Target, a Streptococcus LXG domain-containing protein: MSDASLRASVQKNEALKSKYQSVQNSIAWNGLSTKRGLASANALVDKCKDYLDKIDGNDGYGYLSNFRDKLSTDYETLKGYRDFVRDSNKAFMAMYEELGNHITALNSAISRDKNAYNKGKKFWERI

Starting nanobody, numbered sequentially rather than by an antibody scheme: QVQLQESGGGLVQAGGSLRLSCAASGSTSSIFVMGWYRQAPGKEREFVAGITNGGNPGYADSVKGRFTISRDNAKNTVYLQMNSLKPEDTAVYYCAVLLKSRGGFYPREEESYDYWGQGTQVTVSS

Here is the predicted structure of the unmutated complex.
Amino acid sequence: MSDASLRASVQKNEALKSKYQSVQNSIAWNGLSTKRGLASANALVDKCKDYLDKIDGNDGYGYLSNFRDKLSTDYETLKGYRDFVRDSNKAFMAMYEELGNHITALNSAISRDKNAYNKGKKFWERI
Amino acid sequence: QVQLQESGGGLVQAGGSLRLSCAASGSTSSIFVMGWYRQAPGKEREFVAGITNGGNPGYADSVKGRFTISRDNAKNTVYLQMNSLKPEDTAVYYCAVLLKSRGGFYPREEESYDYWGQGTQVTVSS
Repeated sequence: MSDASLRASVQKNEALKSKYQSVQNSIAWNGLSTKRGLASANALVDKCKDYLDKIDGNDGYGYLSNFRDKLSTDYETLKGYRDFVRDSNKAFMAMYEELGNHITALNSAISRDKNAYNKGKKFWERI
Repeated sequence: QVQLQESGGGLVQAGGSLRLSCAASGSTSSIFVMGWYRQAPGKEREFVAGITNGGNPGYADSVKGRFTISRDNAKNTVYLQMNSLKPEDTAVYYCAVLLKSRGGFYPREEESYDYWGQGTQVTVSS
């Protein structure tokens, strides 16, 4: 490849790396910071399940059937929200890791192209 | 189990600089975030800065532009370079680590951090 093509490749890949790092930073520090949402949702889901199990585990609580049915509906709704938040967080972390793999590949390509460009050059000519 | 050892605290004049270090030892392969919190007398402990294992830093607004966090993954050590120090920066500074979680990550949330250092005092005189 020519010196001009190598310089253009390095510039393109450095720009793309910077863009990917910006997305990673946003995921890590701005996008995943769902303050207290998941921990609180887990605790409430677990508590609702515990109450349902207690009611269902004792035939003497049959008079609570309307309350039990409403609690079961609310439990399923809360569980759906918790599962959505959990699954969304997992997807963002998978994207973070995938971006990391792409950045590693870009670093290798940048290093390779810089080495090819710099071969035989004086320090003030290198990139 | 992870053990944390802070160093680099001390007394400095306003406008000065300090560099804090925190070395992690033990079961360090799962560390995702290494971070710094601080607690001034009579105040709640607050996030200062953190850095992921991929080198992505995050800062509290009050220190952005003055503090720089960096990480040496080979040494499992995080550094906090604190420049342009103000009396308001006076606090005990705590190192903390957040282990990688399959359920997501909340690096600005104090309760998400799994292990804490004993703290190092930073005092900025006017």

All structures and effects of substitutions were computed predictions, not measurements.

The first mutant changed Pro107 to Trp and Arg108 to Leu in the binder's CDR3. Both old residues lay against the target's Trp29, and Arg108 hydrogen-bonded to its backbone. The modelled interaction got weaker. The binder could not be placed reliably, leaving the cause unclear.

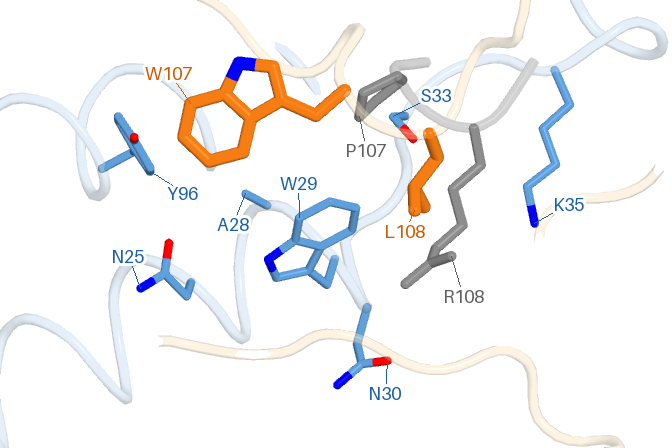
Pro107 to Trp and Arg108 to Leu near target Trp29, with old side chains gray, new ones orange and target residues blue. In every panel, a dashed line is a polar contact in that particular model; the text counts only contacts that most of the models share.

Arg108 to Leu was then paired with Lys100 to Arg in CDR3, where the lysine formed a salt bridge with the target's Glu97. Predicted binding stayed about the same, and the starting design was kept. Leu108 still rested on target Trp29, while Arg100 found no lasting partner, so neither lost polar bond seemed essential.

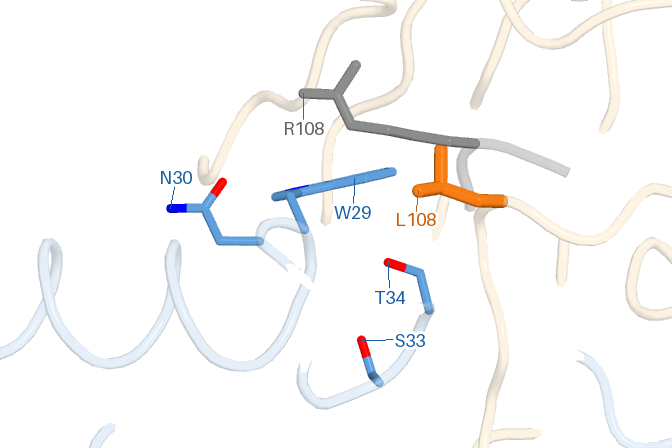
Arg108 to Leu near target Trp29 and Ser33.

Next came Gly54 to Arg in CDR2 and Pro107 to Leu. The glycine only grazed the target's Tyr96, and the proline sat on its Trp29. The modelled interaction became much stronger, making this the best design so far. Arg54 lay along target Tyr96 and Gly100 and took over the Glu97 salt bridge from binder Lys100, while Leu107 covered target Ala28 and Trp29. Arginine's long stem and positive tip plausibly suited an aromatic ring beside an acid, though either substitution could have contributed.

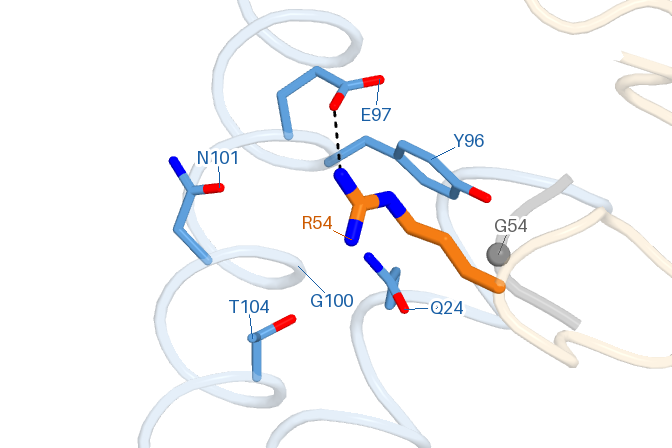
Gly54 to Arg near target Tyr96, Glu97 and Gly100.

On that design, Asn53 to Leu, Arg54 to Phe and Leu107 to Met were combined. Asn53 had no stable contact, Arg54 engaged the target's Tyr96, Glu97 and Gly100, and Leu107 its Ala28 and Trp29. This set was expected to hurt badly. No dependable structure emerged, but losing the charge pair was one possible cause.

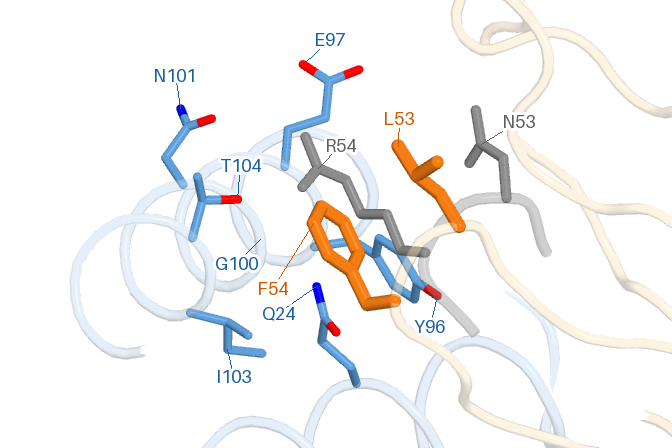
Arg54 to Phe and Asn53 to Leu near target Tyr96 and Glu97.

Pro57 to Ile in CDR2 accompanied Tyr106 to Glu in CDR3. The proline brushed the target's Asn25 and Trp29; the tyrosine lay across its Ser33 to Lys35 loop and hydrogen-bonded to its Asn89. A much weaker modelled interaction resulted. Glu106 sat against target Asn30 and Gly31 instead, Ile57 made little contact, and binder Val33 left target Trp29. Glutamate probably could not replace the ring's broad surface.

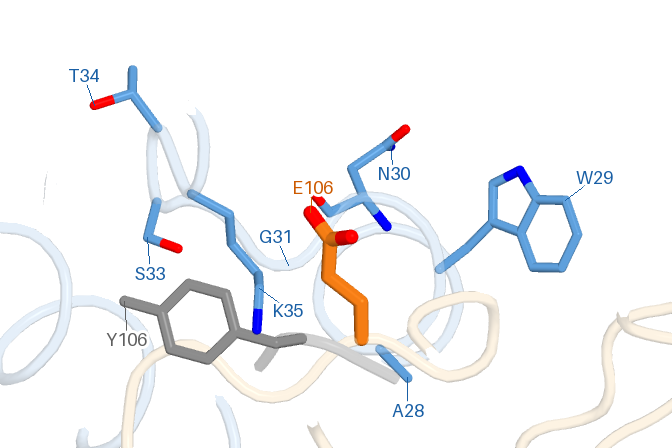
Tyr106 to Glu near target Asn30, Gly31 and Lys35.

Another mutant carried Asn56 to Arg in CDR2 and Phe105 to Ala in CDR3. Asn56 made hydrogen bonds with the target's Gln24, Asn25, Trp29 and Tyr96, and Phe105 nestled among its Ile27, Ala28, Met93 and Tyr96. Predicted binding fell sharply. The complex was too uncertain to read, though disrupted hydrogen bonds and lost hydrophobic packing were both plausible reasons.

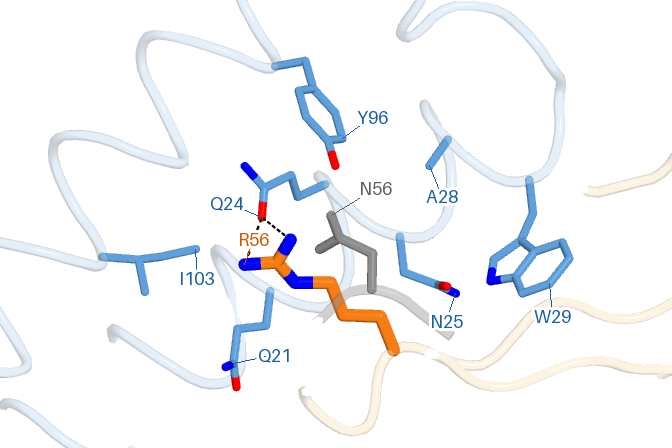
Asn56 to Arg near target Gln24, Asn25 and Tyr96.

Phe105 to His altered the same hydrophobic contact, alongside Tyr113 to Arg at a CDR3 position that skimmed the target's Trp29. These substitutions were expected to hurt greatly, and gave no trustworthy binding geometry. Histidine may have been too polar for that patch, but it was not tested alone.

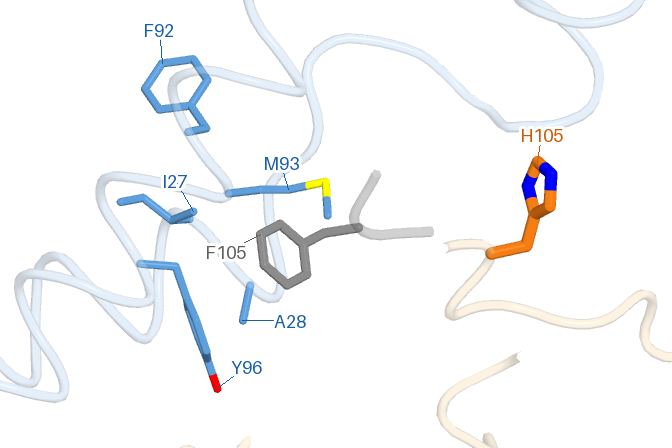
Phe105 to His, overlaid on the earlier pose, near target Ile27, Met93 and Tyr96.

Phe32 to Met in CDR1 and Ser112 to Ala in CDR3 replaced residues in light contact with the target's Tyr96 and Lys35, respectively. The modelled interaction weakened. Met32 pressed against target Met93 and Tyr96, Ala112 had no regular partner, and binder Asn53 and Arg54 gained hydrogen bonds while Asn56 lost one. These mixed changes did not explain the result.

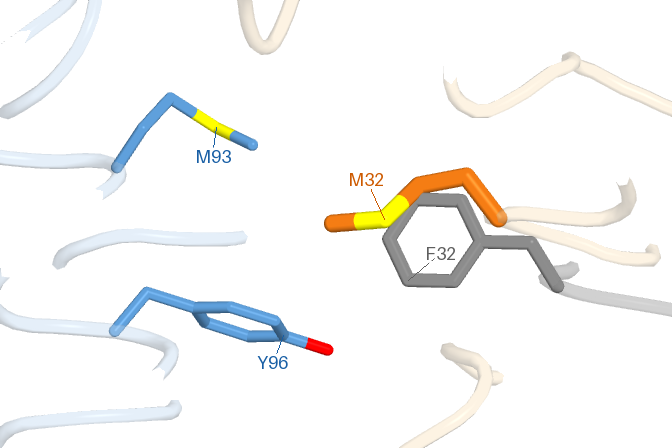
Phe32 to Met near target Met93 and Tyr96.

Arg54 to Ser was tried with Arg102 to Ser in CDR3. The former arginine spanned the target's Tyr96, Glu97 and Gly100, whereas the latter touched nothing consistently. The pair was expected to hurt. Ser54 only just reached target Gln24 and Tyr96, and Ser102 stayed unengaged, pointing to lost reach and charge at position 54 as the likelier cause.

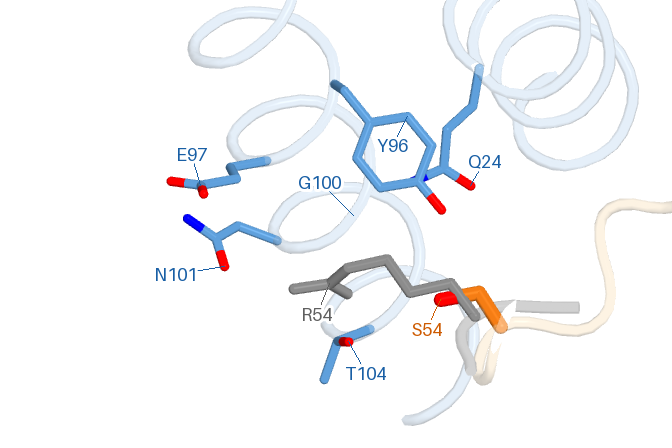
Arg54 to Ser near target Gln24, Tyr96 and Glu97.

Tyr106 to Pro and Arg108 to Leu followed. The tyrosine contacted the target's Ser33 to Lys35 loop and Asn89, and the arginine its Trp29. In the model, the interaction got weaker. Pro106 hardly met the loop, while Leu108 kept the packing without the hydrogen bond. Since Leu108 had been tolerated in an earlier pairing, the proline was the more probable cause.

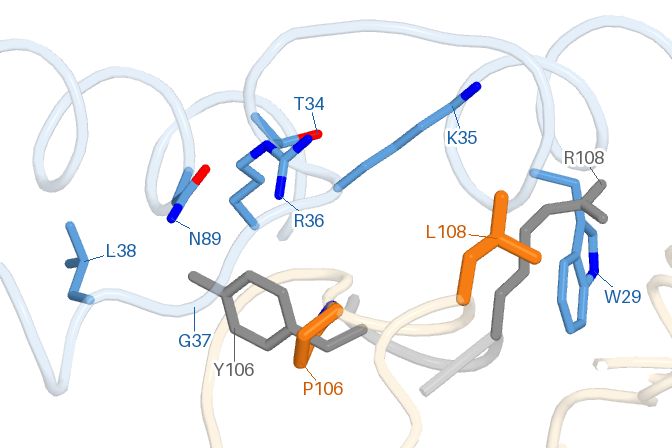
Tyr106 to Pro and Arg108 to Leu near target Trp29, Thr34 and Lys35.

Asn53 to Asp, Gly104 to Glu and Phe105 to Tyr were made together. Asn53 lacked a steady partner, Gly104 grazed the target's Asn89 and Met93, and Phe105 occupied the patch around its Met93 and Tyr96. The modelled interaction got stronger, and all three passed into the best design so far. Asp53 hydrogen-bonded to target Tyr96, Tyr105 kept target Met93 and made a backbone hydrogen bond with Asn89, and Glu104 remained peripheral. A carboxylate is a good acceptor for a tyrosine hydroxyl, which may have helped, although no substitution was isolated and binder Asn56 and Tyr106 each gave up a hydrogen bond.

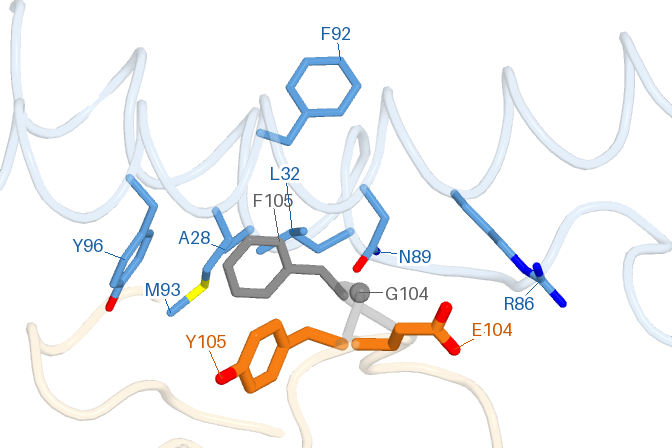
Phe105 to Tyr and Gly104 to Glu near target Arg86, Asn89 and Met93.

From there, a mutant changed Lys100 to Ala, Tyr105 to Phe and Leu107 to Ala. Lys100 was again paired with the target's Glu97, Tyr105 met its Asn89 and Met93, and Leu107 covered its Ala28, Trp29 and Leu32, with backbone bonds to Leu32 and Ser33. Predicted binding was far weaker. Ala100 lost the salt bridge, Phe105 settled on target Ile27, Met93 and Tyr96, and Ala107 retained only Trp29. Phenylalanine had served at 105 before, so the alanines seemed more likely responsible.

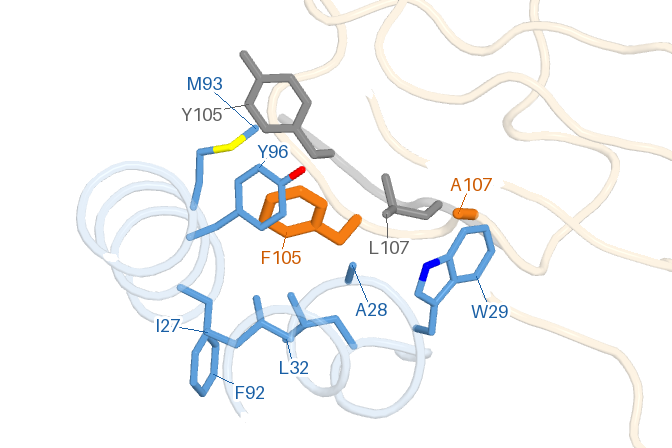
Tyr105 to Phe and Leu107 to Ala near target Trp29, Leu32 and Met93.

Within CDR2, Asp53 to Glu, Asn56 to Tyr and Pro57 to Gly were combined. Asp53 bonded to the target's Tyr96, Asn56 contacted its Gln24, Asn25 and Trp29, and Pro57 made a backbone bond with its Asn25. The modelled interaction was essentially unchanged, so none was kept. Glu53 and Tyr56 preserved their predecessors' hydrogen bonds, and the ring's added packing on target Gln21 and Tyr96 perhaps offset looser contact at Gly57 and elsewhere.

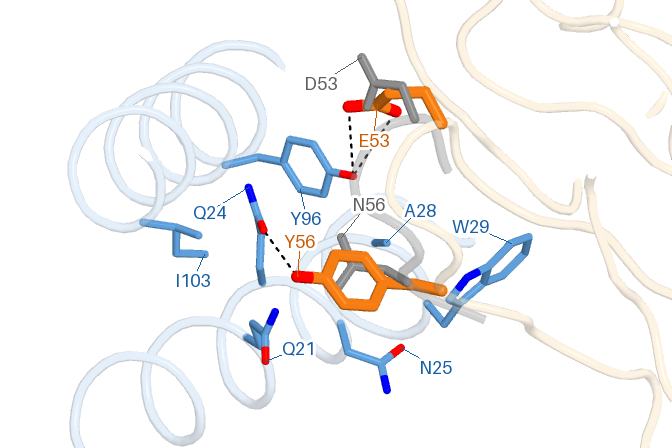
Asn56 to Tyr and Asp53 to Glu near target Gln21, Gln24 and Tyr96.

Lys100 to Asp and Tyr105 to Asn replaced the partner of the target's Glu97 and the ring on its Met93. Together they were expected to hurt. Neither new residue held a contact, and binder Leu107 and Arg108 lost backbone bonds to target Ser33. Charge repulsion, lost aromatic packing or both could have been responsible.

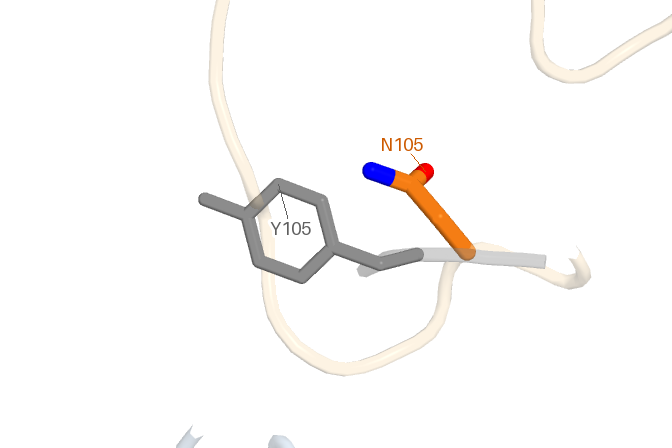
Tyr105 to Asn, with the old binder overlaid on the new pose and no target residue near enough to draw.

Leu107 to Pro was coupled with Glu109 to Ser in CDR3. The leucine engaged the target's Ala28, Trp29, Leu32 and Ser33, and the glutamate its Thr34 and Lys35. Predicted binding held level, and the substitutions were not adopted. Pro107 still covered target Trp29 and Leu32 without the backbone bonds, while Ser109 just brushed Lys35. The retained hydrophobic contact was apparently enough.

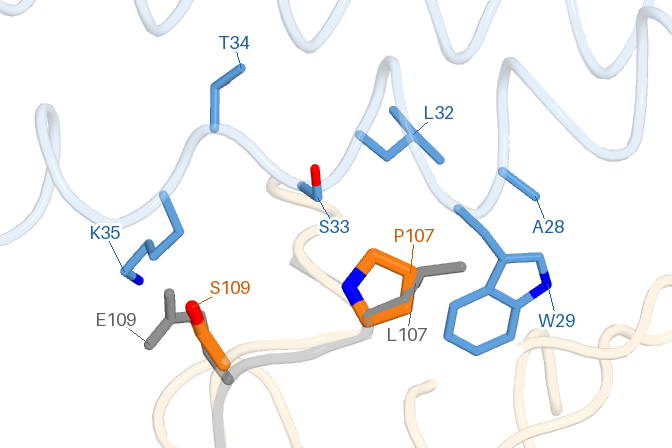
Leu107 to Pro and Glu109 to Ser near target Trp29, Leu32 and Lys35.

The best design overall carried Asn53 to Asp, Gly54 to Arg, Gly104 to Glu, Phe105 to Tyr and Pro107 to Leu. Its modelled interaction was much stronger than the start's, with moderate confidence in the interface.

Final sequence: QVQLQESGGGLVQAGGSLRLSCAASGSTSSIFVMGWYRQAPGKEREFVAGITDRGNPGYADSVKGRFTISRDNAKNTVYLQMNSLKPEDTAVYYCAVLLKSRGEYYLREEESYDYWGQGTQVTVSS

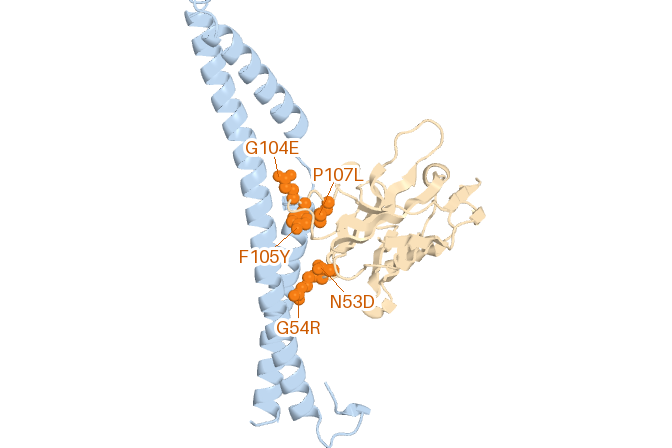
The final complex, with the target pale blue, the binder pale orange and substituted side chains as orange spheres.

The predictions favored a binder that surrounded the target's Trp29 and gripped its helix bearing Met93, Tyr96 and Glu97. In the binder's CDR2, that meant an acid at 53, arginine at 54, and a hydrogen-bonding Asn or Tyr at 56. In CDR3, they favored Phe or Tyr at 105, tyrosine at 106 against the target loop, and Leu or Pro at 107, joining binder Val33, Phe47 and Arg108 around the tryptophan. Because substitutions always came in groups, the choices to avoid were inferences: Ser or Phe at 54, Arg at 56, Ala or Asp at 100, Ala, His or Asn at 105, Glu or Pro at 106, and Trp, Met or Ala at 107.